The target was a MAGE domain-containing protein from Ditrysia, possibly a single domain of it. The site was largely helical, with a hydrophobic patch around L113, I114 and L117, a second around F135, and a stretch running from Y192 to F201.

Target sequence: MSKRKSNKSIADVDVPDLKEAVIECVRFIVCREGSKIPIKRAEVVKHLETTCSTPSNLVNKVVLEANNTLKRVYGYKLIQIEKKSDPKYIIVLDEDCESLDSSTLDQDQRRLLISALLHIFMSGGPVKEDDMWMFLSEAGVLDENDYAGRKIMTKTFTRQMYLTYTKVGDGDMARTVFDWGQRATEELPKMYLLKKMAEAFEKSPDHWCEQYKAATEETGSNT

The binder was a nanobody, numbered here sequentially rather than by an antibody scheme.

Starting sequence: QVQLVESGGGLVQAGGSLRLSCAASGSILTVLIPGWYRQAPGKQRELVATILLPAFTMYADSVKGRFTISRDNAKNTVYLQMNSLKPEDTAVYYCRHLVLDFGRSYDYWGQGTQVTVSS

All structures and binding effects were computational predictions, not experimental measurements. Each mutant was compared with the parent sequence, the best design up to that point. Substitutions always refer to the binder.

The first mutant was F102W, in CDR3, where phenylalanine lay against target L113, I114, L117, Y162, E187 and L188. With F102W, the binder was predicted to bind more tightly. Tryptophan met the same residues, so its larger ring probably filled this mostly hydrophobic pocket better. F102W was carried forward.

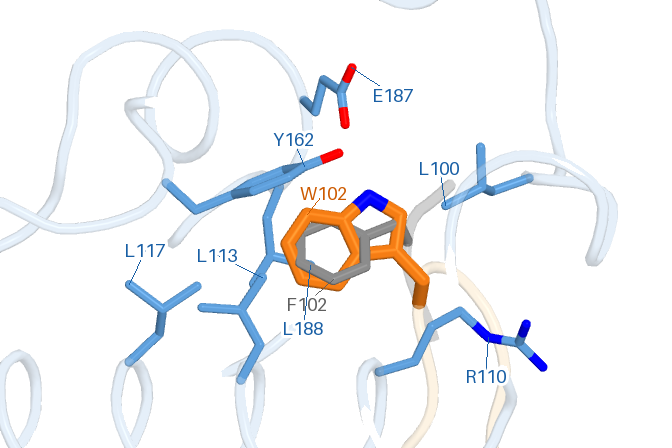
F102W near target L113, L117, Y162 and L188, with the old side chain gray, the new one orange and target residues blue. Dashes in these pictures mark polar contacts in a single prediction; some don't hold up in repeat predictions, and the text doesn't count them.

L53S+F56M+D101G+W102F altered CDR2 and CDR3. Binder L53 had touched target F135, F56 had touched M122 and F201, D101 had formed a salt bridge with R110, and W102 had occupied the pocket. The prediction flagged this mutant as probably indistinguishable from the parent sequence, which stayed. The salt bridge disappeared, and phenylalanine no longer reached target L117, Y162 or E187. The contacts did not explain why these losses were tolerated.

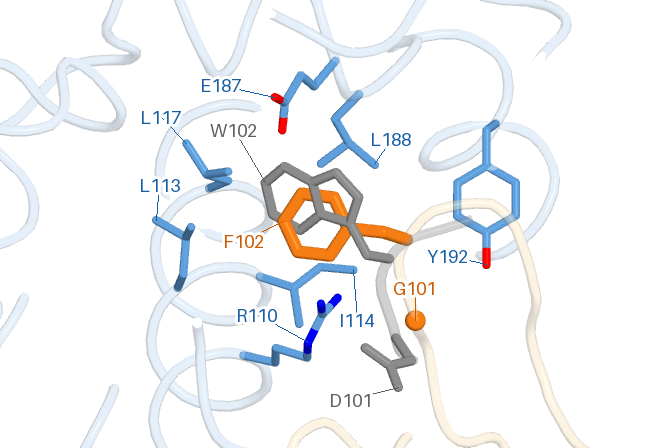
W102F and D101G near target R110, L113, I114 and Y192.

In T30G+F56N+L100I+R104G, the outgoing T30 of CDR1 had hydrogen-bonded to target R111, F56 had touched M122 and F201, L100 had touched I114 and K196, and the R104 backbone had bonded to Y192. According to the structural model, the combination increased binding. G30 and N56 only grazed the target, but I100 met target Y192 and K196, and G104 kept the backbone bond. Binder L29, V31 and L98 gained target Q107, L118 and A200, respectively. Smaller side chains may have let the loops settle, though no substitution could be credited alone. All four were kept.

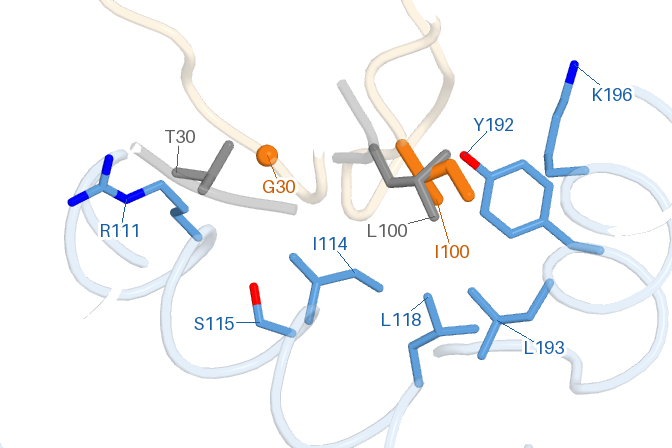
L100I and T30G near target R111, I114, Y192 and K196.

L53M+G104I replaced a leucine resting on target F135, E138 and A139, and the glycine bonded to Y192. The computed binding verdict was neutral, and the parent sequence stood. M53 retained only target F135, while I104 preserved the hydrogen bond, which ran through the backbone and evidently needed no particular side chain.

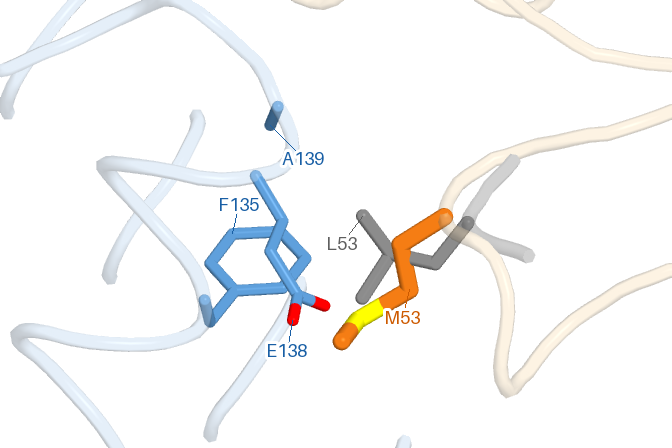
L53M near target F135, E138 and A139.

G30L+D101T changed the glycine that skimmed target R111 and I114, and the aspartate paired with R110. The binder ended up binding far worse in the model, and the mutant was dropped. L30 only brushed target R111, T101 lost the salt bridge, and binder V31 lost target L118. Since an earlier mutant had tolerated losing that bridge, leucine displacing CDR1 seemed the likelier cause.

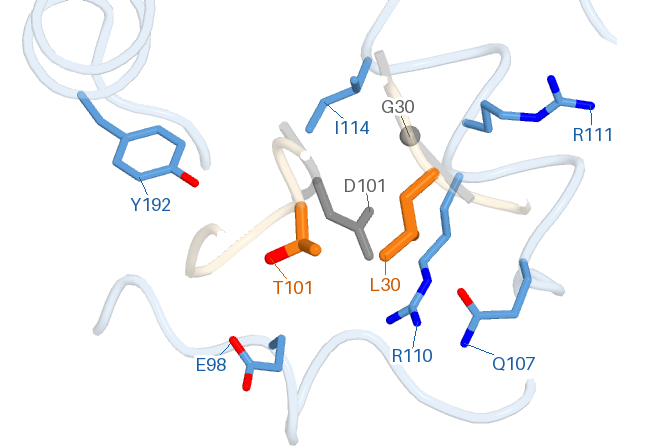
D101T and G30L near target R110, R111, I114 and Y192.

In L29W+W102H, binder L29 had touched target Q107, and W102 had filled the pocket by L113, L117, Y162 and L188. With this pair, the modelled binder appeared to bind less tightly, so neither was kept. W29 spread across target D106, Q107 and R110, but H102 touched only E187. The smaller, polar ring probably left the hydrophobic pocket underfilled.

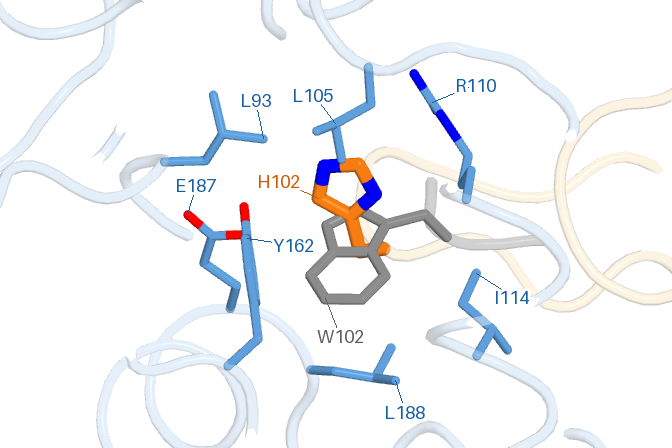
W102H near target I114, Y162, E187 and L188.

R96W replaced a CDR3 arginine that formed a salt bridge with target E199. It was flagged as probably level with the parent sequence in predicted binding, and was not adopted. W96 leaned on target A200, and an unfavorable approach of binder D107 to target E199 disappeared, perhaps offsetting the lost bridge.

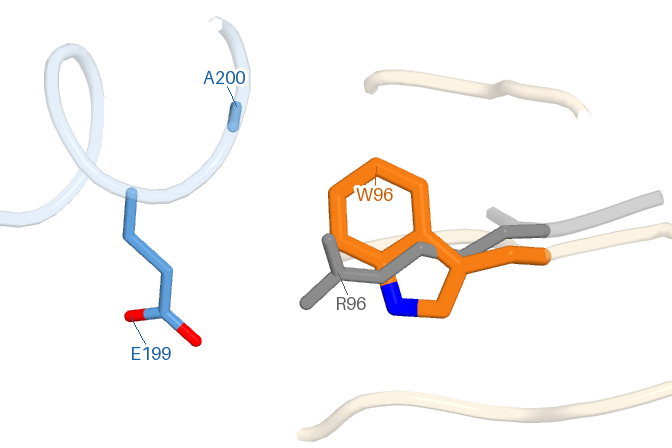
R96W near target E199 and A200.

G30N+I100L+W102F+G104S changed the binder's light contact with target R111 and I114, its isoleucine on Y192 and K196, its pocket tryptophan and a backbone partner of Y192. According to the model, binding decreased greatly, and the mutant was discarded. N30 touched target R111, binder L100 kept only K196, and F102 missed L117 and Y162. Binder V31 again lost target L118, and R96 lost its salt bridge. A side chain at position 30 was again suspect, though the other substitutions could have contributed.

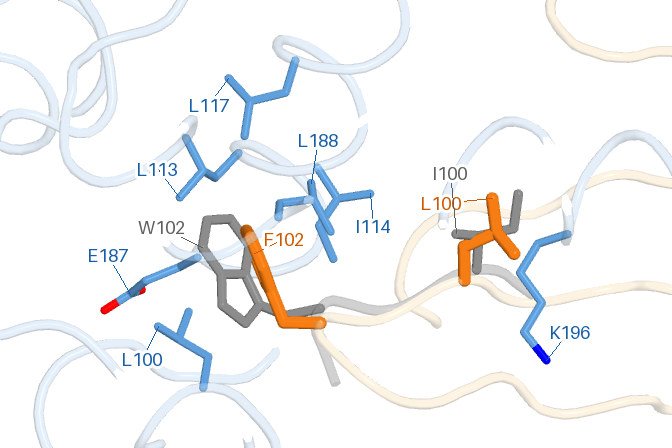
W102F and I100L near target L113, I114, L188 and K196.

L98F+D101T, both in CDR3, replaced a leucine touching target A200 and the aspartate paired with R110. The predicted binding verdict was favorable. F98 covered target K196, E199 and A200, while T101 kept a backbone bond to Y192. The binder's G30 backbone gained a hydrogen bond to target R111, and framework Y37 gained one to E202. Broader aromatic contact may have outweighed the lost salt bridges to target R110 and E199. Both substitutions entered the parent sequence, and this result cast further suspicion on G30L in the earlier pairing with D101T.

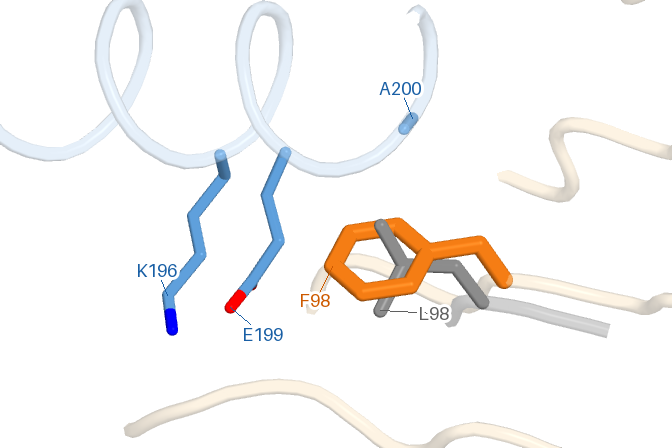
L98F near target K196, E199 and A200.

T57M changed a CDR2 residue with no lasting contact with the target. The binder ended up binding about as well as before in the prediction, and T57 stayed. Methionine found no partner either, consistent with a position outside the interface.

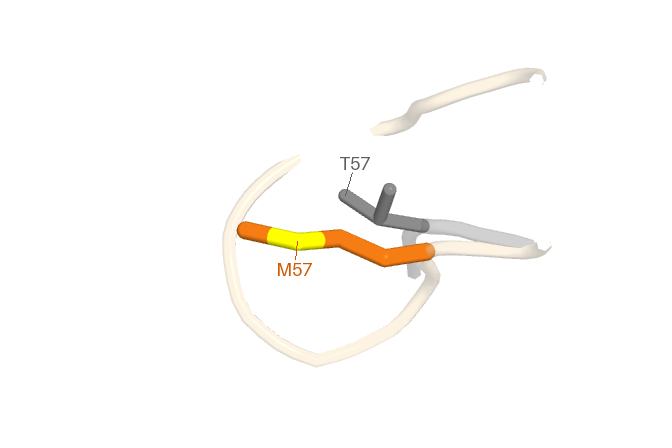
T57M, with no target residue close enough to be drawn.

In I28L+V31T+I100L+G104Y, binder I28 had touched target R111, V31 had touched I114, S115 and L118, I100 had touched K196, and G104 had bonded to Y192. With these substitutions, predicted binding was less tight, and none was kept. L28 only grazed target R111, and T31 hydrogen-bonded to S115 but lost I114. Binder L100 added target L118 and Y192, and Y104 kept the backbone bond. Weaker hydrophobic contact from CDR1 was a plausible cause, but was not isolated.

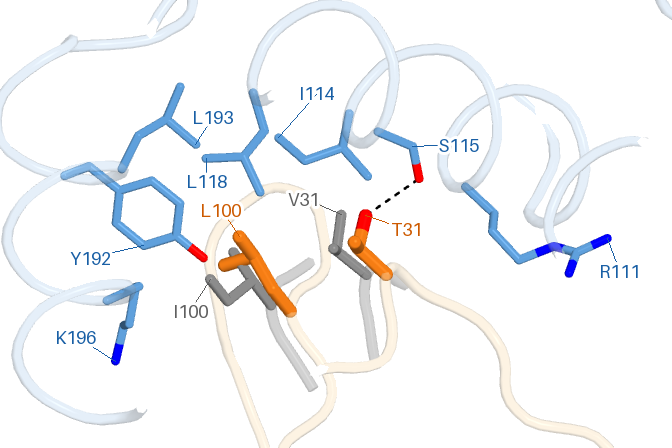
I100L and V31T near target I114, S115, L118 and K196.

T50V+T57R+I100P+T101Y replaced binder T50 on target F201, the noncontacting T57, I100 on K196, and T101, bonded to Y192. This mutant was flagged as probably far looser than the parent sequence, and was set aside. The modelled binder shifted position. V50 still met target F201 and R57 met nothing, while P100 moved to L193 and Y101 bonded to R110 instead of Y192. Hydrogen bonds to target R111 and E202 also vanished. Proline may have distorted CDR3, although the bulky tyrosine could have shared the blame.

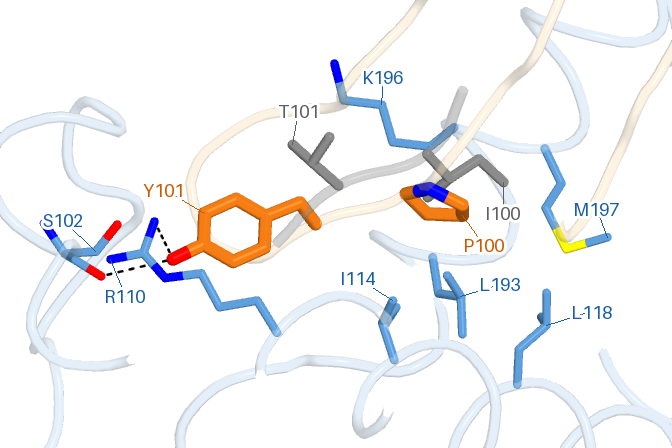
I100P and T101Y near target R110, L193 and K196.

M58Q changed a CDR2 methionine lying against target F201, K203 and H207. According to the structural model, it left binding essentially unaffected, and M58 was retained. Glutamine still touched target F201 and hydrogen-bonded to its backbone, apparently compensating for the lost contacts.

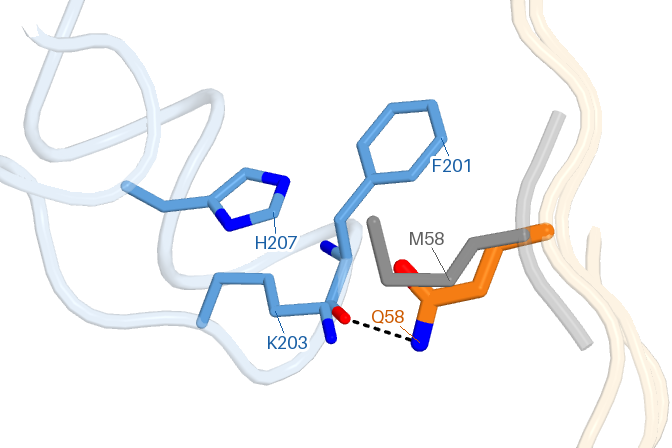
M58Q near target F201, K203 and H207.

I33P replaced a CDR1 isoleucine resting on target A200 and F201. The computed binding verdict was unfavorable, so I33 stayed. Proline made no persistent contact, and the binder's hydrogen bonds from G30 to target R111 and from R71 to target A139 were lost. The substitution probably both removed a hydrophobic support and disturbed the loop.

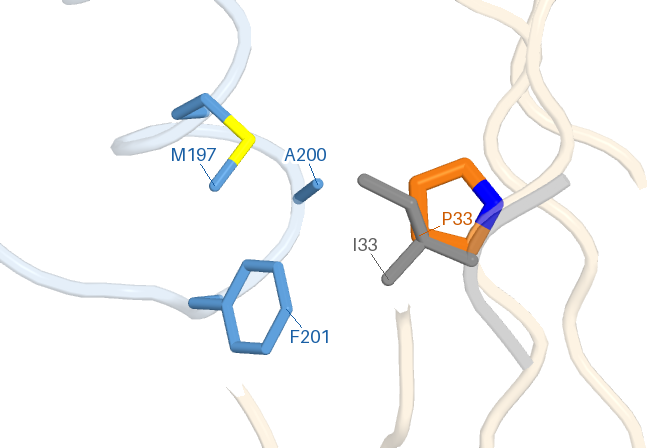
I33P near target M197, A200 and F201.

The best design overall was T30G+F56N+L98F+L100I+D101T+F102W+R104G. It was predicted to bind far better than the starting nanobody, with a confidently modelled interface.

Final sequence: QVQLVESGGGLVQAGGSLRLSCAASGSILGVLIPGWYRQAPGKQRELVATILLPANTMYADSVKGRFTISRDNAKNTVYLQMNSLKPEDTAVYYCRHFVITWGGSYDYWGQGTQVTVSS

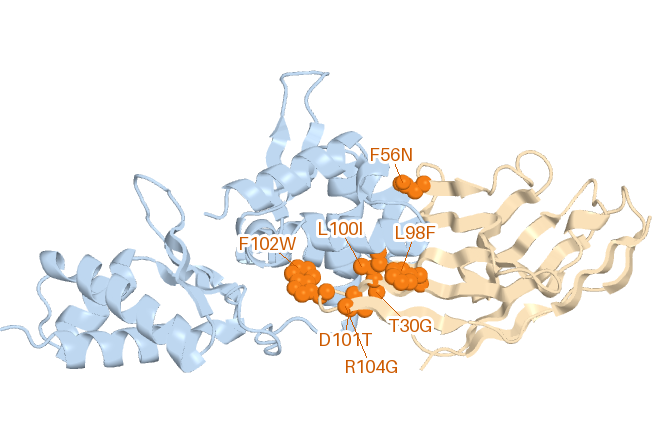
The final complex, with the target pale blue, the binder pale orange and side chains that differ from the start as orange spheres.

Against this target, the predictions favored a large aromatic at binder position 102, with tryptophan filling the pocket of target L113, I114, L117, Y162 and L188. They also favored isoleucine at 33 against target A200 and F201. Support for F98 along target K196 to A200, I100 beside K196, V31 against I114 and L118, and glycine at 30 near R111 came only from combined substitutions.

Binder positions 101 and 104 held target Y192 through backbone hydrogen bonds and accepted several side chains, and the salt bridges to target R110 and E199 appeared dispensable. Binder positions 53, 57, 58 and 96 tolerated change without predicted gain. The predictions argued against proline at 33 and, less directly, against proline at 100, tyrosine at 101, histidine at 102, and leucine or asparagine at 30.